MarR, a DNA-binding transcriptional repressor from Alphaproteobacteria, posed a problem of mixed chemistry. The site combined a greasy helical patch, a polar face with acidic and basic side chains close together, and a glycine-rich loop with exposed backbone. Every structure and binding effect described here is a computational prediction, not a measurement.

Target sequence: MPVASSKSVSESGIASLLEHLSRMIHSEGHTAGLYPAQWTALRYFARADQPSRTTAELSRFQGMRIGPVARTVRTLVEKGYLERRPNPRSKRADFLEVTPDGRALLEDDPLNNLASLLEQIPADEKRTFAEVLERIILLMFQTGEGLIVDEQDDSAKRRRPQPERRAS

Starting minibinder: MSEEEKEKLEKRRKELMNEIREVLKELEKKAKTEEDKREVKVLWARYGLLIFPYFGEASKETIKRLEKLLKDARKKLAQ

Backbone model:
């Protein structure tokens, strides 16, 4: 009764595997108390060349609105993992640099363990996998439906003075 | 690959990265429709995937992909 092998893995099955892997990566715990978005930002600034080390460039990299990304960057600066440096081109965008404390945190980055495990996978399979991941990411950007889109500028509406309602 | 050849490829890579960023920022300024904005986001995504070295093969392939991205971006800007 070889029922289990008659079909390839479904698209929904693949999507579920990606979600499961994502949970495993993030479930390693954030001993420094960082959320996934904060980890992603820290990793980005640690690897980006200097011209790309801005909030705007991170926003473009993540496909996210500038407001939430700026908040993430501010939190990392407040925690002492990033620091601002003047941008000589004066586009009102500081460069962000990873501090010694930020680099120390990255020494224990859970992604280091995953990268180590990937050494056990044949190079051809890793190359194909990387290409598929790239294609998935681009498809998500192309549709826009899978990303937060700032079409109505909802952040601007939320910046309007709201009634300082009373917490009862 | 010789050390000289690696240095030339890295210099070219940085030049392409700078040129691409400038074109994409200009496209952002000109984008008016939601379709245009989405297309610009896709171009930025292609750029981001190329600026982190996770392809194990030669920088020559990365250079070719960056050159194509720059060509596509310039073509869009000229429209």

All substitutions were made in the binder, and each design was compared with the incumbent, the best design up to that point.

## Design 1: position 25

Leucine went in place of Lys25, a first-helix residue that grazed the target's Glu57 and Arg60. The calculation favored the substitution, and this design became the incumbent. Leucine made equally little contact, but elsewhere binder Tyr47, Ile51 and Tyr54 engaged target Ser52, Tyr44 and Glu134, respectively. The benefit may have been indirect, through better seating of the helices.

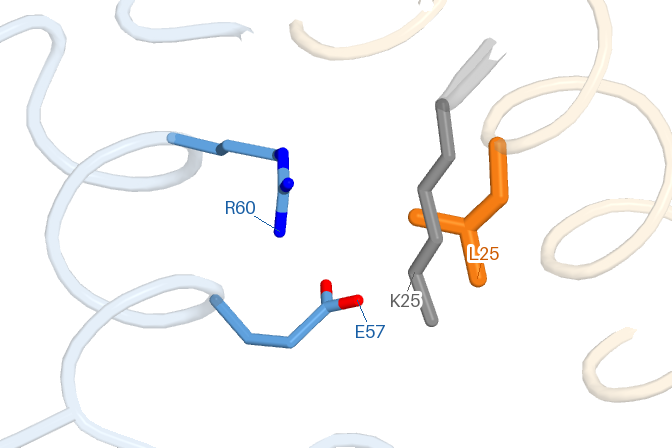
Leucine in place of Lys25 near target Glu57 and Arg60, with the old side chain gray, the new one orange and target residues blue. Throughout, dashed lines are the polar contacts of just the one model drawn; the discussion ignores those that don't recur across predictions.

## Design 2: positions 21, 28 and 52

This design put lysine in place of both Arg21 and Glu28, and asparagine in place of Phe52. The first two had formed salt bridges with target Glu57 and Arg60, respectively, while the loop phenylalanine lay against target Tyr44, Arg47 and Phe61. The combination was predicted to be very harmful. The binder shifted, Lys21 only brushed target Glu57, and the other two lost steady contact. Charge pairing and aromatic packing disappeared together, so neither could be blamed alone.

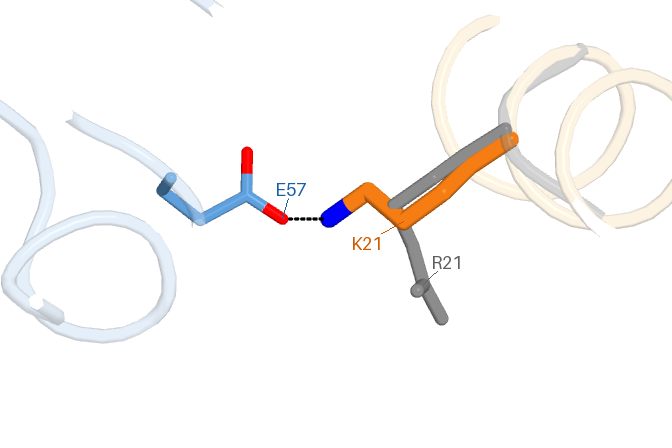
Lysine in place of Arg21 near target Glu57, with the old binder laid onto the new pose.

## Design 3: position 28

Aspartate was tried in place of Glu28, the first helix's partner for target Arg60. This was predicted to be harmless but no gain, and glutamate stayed. The shorter acid gave up packing yet kept the salt bridge, suggesting that charge mattered more than length.

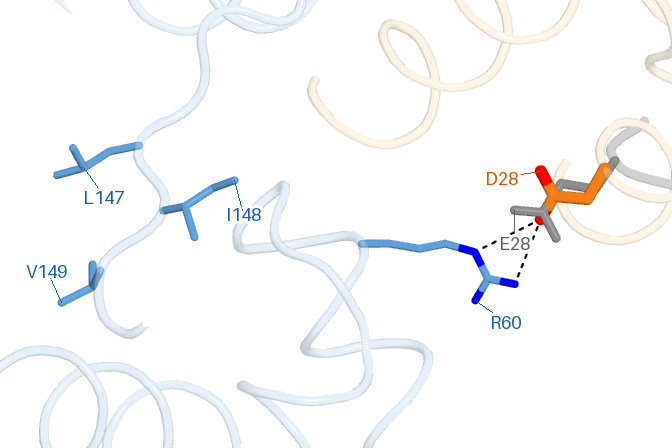
Aspartate in place of Glu28, with target Arg60 and Leu147 to Val149.

## Design 4: positions 49, 52 and 54

Histidine went in place of Leu49, alanine in place of Phe52 and phenylalanine in place of Tyr54. The second-helix leucine had covered target Glu134, Ile137 and Leu138, Phe52 had met the target's aromatic cluster, and Tyr54 had rested on target Ala130 and Glu134. The calculation disfavored the set. His49 retained only Ile137, Ala52 had no steady partner, and Phe54 moved to target Arg47. Reduced hydrophobic coverage was a likely cause.

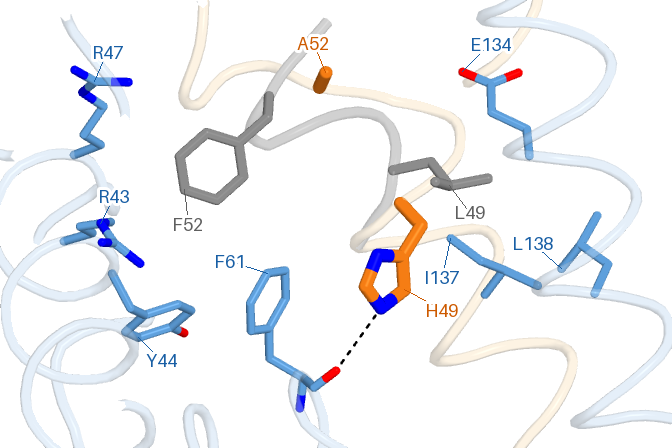
Histidine in place of Leu49 and alanine in place of Phe52, with target residues including Tyr44, Phe61, Ile137 and Leu138.

## Design 5: positions 41, 45 and 54

Next came arginine in place of Lys41, glycine in place of Ala45 and isoleucine in place of Tyr54. On the second helix, the lysine had skimmed target Phe141 and the alanine had packed against it; the tyrosine lay on target Ala130 and Glu134. Together the substitutions were predicted to be helpful, and all were carried forward.

Arg41 hydrogen-bonded to the backbone of target Gly63, Phe141 and Glu145. Gly45 made only light contact, and Ile54 kept the tyrosine's partners. A guanidinium group can bridge several carbonyls, making arginine a plausible contributor, though it was not tested alone.

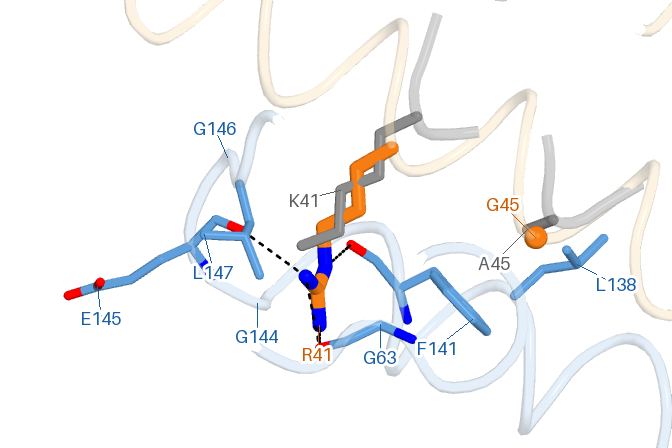
Arginine in place of Lys41 and glycine in place of Ala45, with target residues including Gly63, Phe141 and Glu145.

## Design 6: positions 49, 57 and 60

Isoleucine was placed at the position of Leu49, with proline in place of binder Glu57 and glutamate in place of binder Lys60. The leucine had covered the target's greasy patch, the loop glutamate had paired with target Arg47, and the lysine had no steady partner. The calculation was indifferent, and the incumbent stood. Ile49 preserved the leucine's contacts, while neither Pro57 nor Glu60 held on to the target. The lost salt bridge seemed dispensable in this combination.

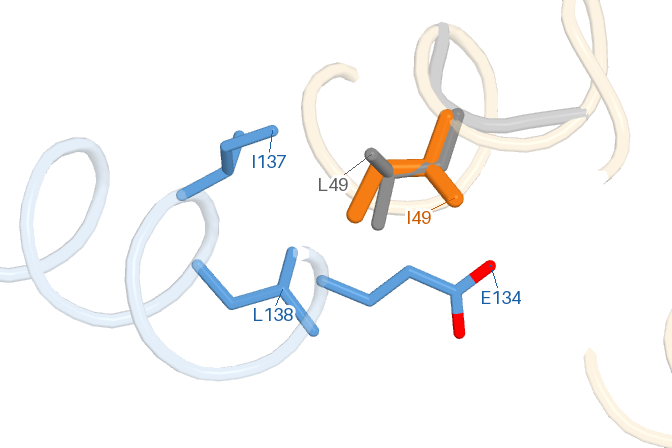
Isoleucine in place of Leu49, with target Glu134, Ile137 and Leu138.

## Design 7: positions 41, 42 and 44

The second helix received aspartate in place of Arg41, tryptophan in place of Val42 and histidine in place of Trp44. These had touched, respectively, the target backbone around Phe141, target Gln142, and target Glu57 and Arg60. The design was strongly disfavored by the calculation. Asp41 lost the backbone hydrogen bonds, as expected of a carboxylate facing carbonyls, and His44 reached only Arg60. Trp42 added contact with target Leu138, but its own effect could not be separated.

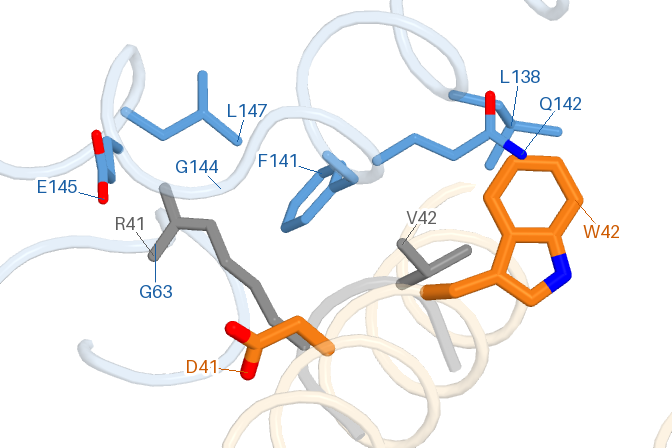
Aspartate in place of Arg41 and tryptophan in place of Val42, with target residues including Leu138, Phe141 and Gln142.

## Design 8: positions 42, 46 and 65

This design had isoleucine in place of Val42, tyrosine in place of Arg46 and methionine in place of Arg65. The first two had leaned on target Gln142 and Leu138, and third-helix Arg65 had paired with target Glu134. The result was predicted to be harmful. Ile42 and Tyr46 kept their partners, but Met65 had none, and binder Arg41 let go of target Gly63. The missing salt bridge was one possible cause.

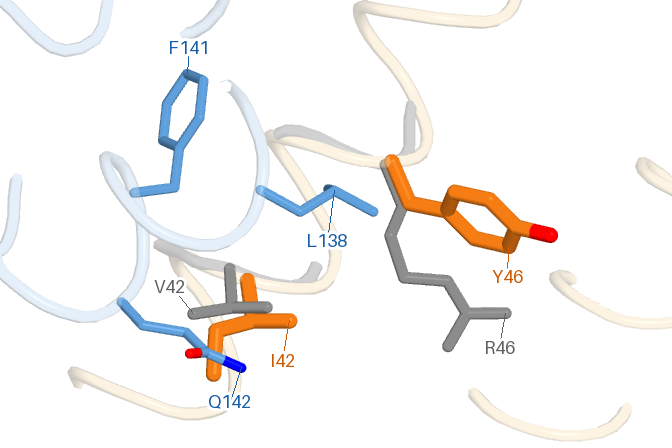
Isoleucine in place of Val42 and tyrosine in place of Arg46, with target Leu138, Phe141 and Gln142.

## Design 9: position 47

Arginine was introduced in place of Tyr47, which had hydrogen-bonded to target Ser52 from the second helix. The calculation favored it, making this the new incumbent. Arginine kept that bond and added a salt bridge to target Glu57, probably the source of the gain. Binder Glu28, Glu34 and Lys37 also engaged the target loop at Gly146 and Leu147, while Arg41 left target Gly63.

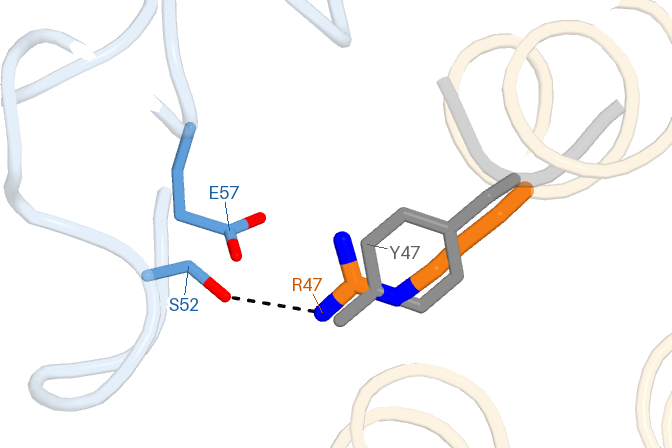
Arginine in place of Tyr47, with target Ser52 and Glu57.

## Design 10: position 37

Aspartate went in place of Lys37, a second-helix residue lying along target Gly146 and Leu147. The substitution was disfavored by the calculation. Asp37 made no steady contact, and binder Glu28, Glu34 and Val40 lost their hold on that loop. A short acid probably could not replace lysine's long aliphatic stem, and the nearby target acids may have repelled it.

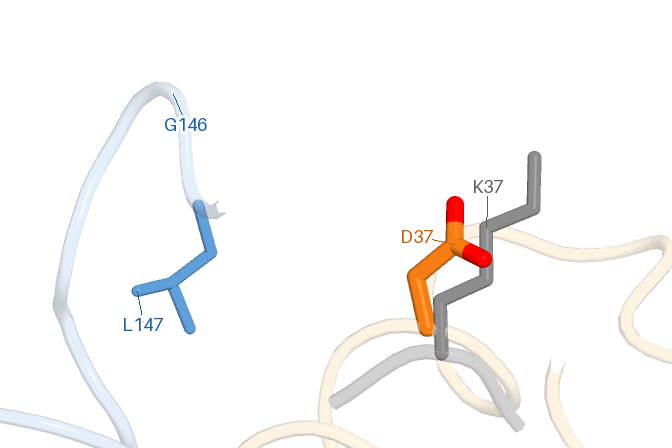
Aspartate in place of Lys37, with target Gly146 and Leu147.

## Design 11: position 44

Alanine was tested in place of Trp44, whose ring lay against target Glu57 and Arg60. This was predicted to be harmful. Alanine reached neither, and binder contacts with target Gly146 and Ile148 also vanished. The broad indole apparently supplied packing and helped position its neighbors.

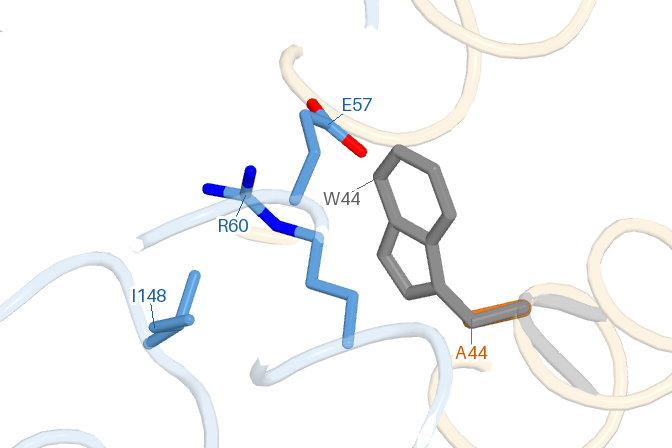
Alanine in place of Trp44, with target Glu57, Arg60 and Ile148.

## Design 12: position 54

Tyrosine returned in place of Ile54, the loop residue on target Ala130 and Glu134. The calculation showed no real preference, so isoleucine remained. Tyrosine covered the same residues, although binder Phe55 lost target Arg127. This suggested that design 5 owed its gain to position 41, position 45 or both.

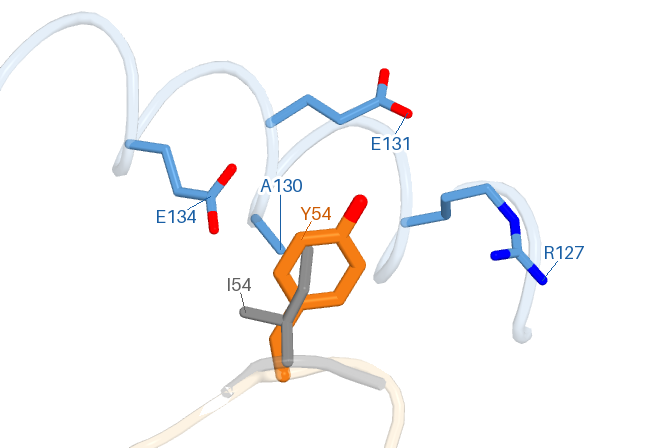
Tyrosine in place of Ile54, with target Arg127, Ala130, Glu131 and Glu134.

## Design 13: position 44

Arginine was put in place of Trp44, over target Glu57 and Arg60. The calculation disfavored this heavily. Arg44 still touched target Arg60 but brought positive charge beside it, and several contacts with the target loop were lost. Repulsion on top of lost ring packing could explain why it fared worse than alanine.

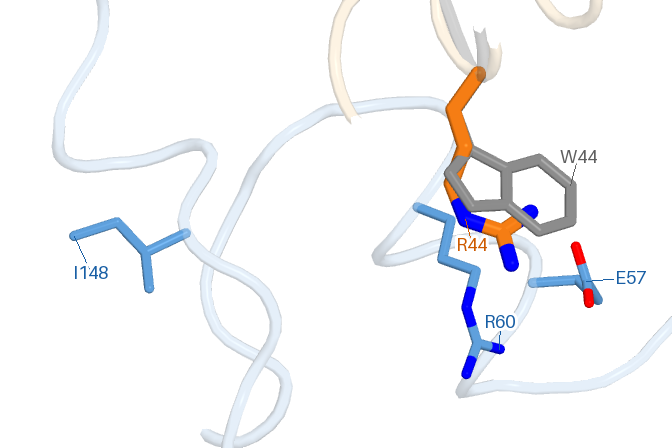
Arginine in place of Trp44, with target Glu57, Arg60 and Ile148.

## Design 14: position 38

Lysine went in place of Arg38, a second-helix residue resting against target Gln142. The exchange was predicted to be harmless, without displacing the incumbent. Lysine packed on the same glutamine, so either long basic side chain seemed adequate.

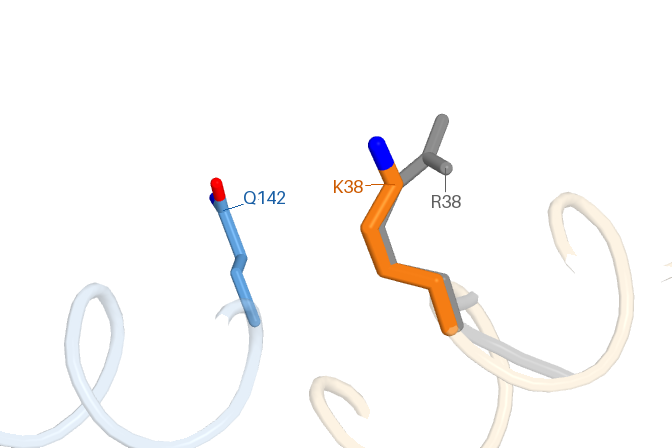
Lysine in place of Arg38, with target Gln142.

## Design 15: positions 34, 44 and 57

Proline went in place of both Glu34 and binder Glu57, and arginine in place of Trp44. The glutamates had engaged the target's Gly146 backbone and Arg47, respectively, and the tryptophan had covered target Glu57 and Arg60. The predicted harm was large. Neither proline made steady contact, and Arg44 again crowded target Arg60, despite a new hydrogen bond to the target's Leu147 backbone. That arginine had been very damaging alone, so the prolines' share was unclear.

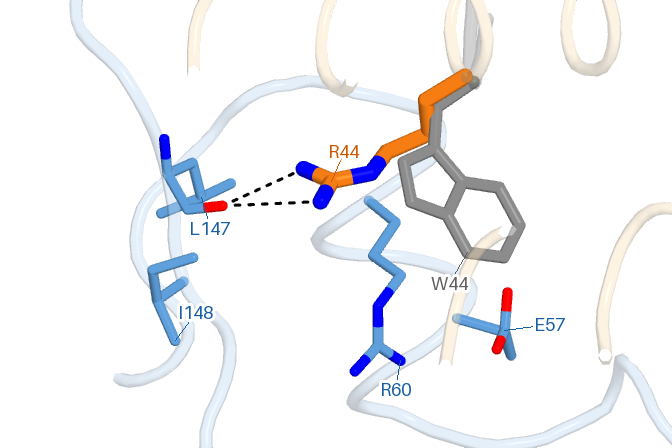
Arginine in place of Trp44, with target Glu57, Arg60, Leu147 and Ile148.

## The resulting binder

Design 9 was the best overall, carrying Leu25, Arg41, Gly45, Arg47 and Ile54. The calculation strongly favored it over the start and modelled its interface confidently.

Final sequence: MSEEEKEKLEKRRKELMNEIREVLLELEKKAKTEEDKREVRVLWGRRGLLIFPIFGEASKETIKRLEKLLKDARKKLAQ

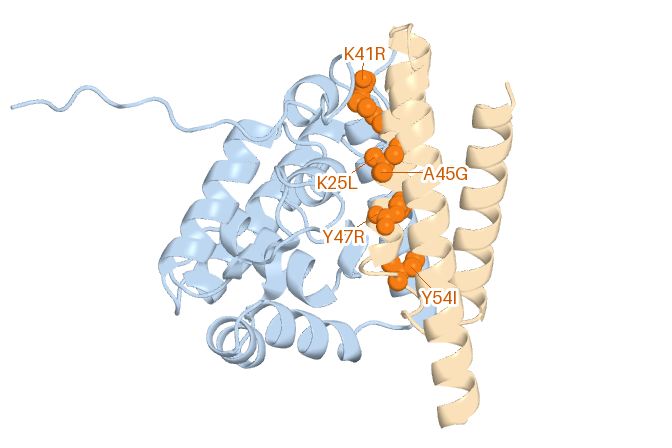
The final complex, with the target pale blue, the binder pale orange and side chains that differ from the start as orange spheres.

On the target's polar face, the predictions favored tryptophan at binder position 44 over target Glu57 and Arg60, arginine at 47 to reach target Ser52 and Glu57, and an acid at 28 opposite target Arg60. Along the target loop, they favored lysine at 37 and, with less direct evidence, arginine at 41 bonding to backbone. Leucine at 25 was preferred to lysine despite little contact.

Grouped substitutions also pointed to keeping leucine or isoleucine at binder position 49 on target Ile137 and Leu138, phenylalanine at 52 by target Phe61, and arginine at 65 opposite target Glu134. Positions 38 and 54 tolerated the alternatives tried in the incumbent. The predictions argued against a small or positive residue at 44, an acid at 37 and probably at 41, and stripping hydrophobic bulk from 49 and 52.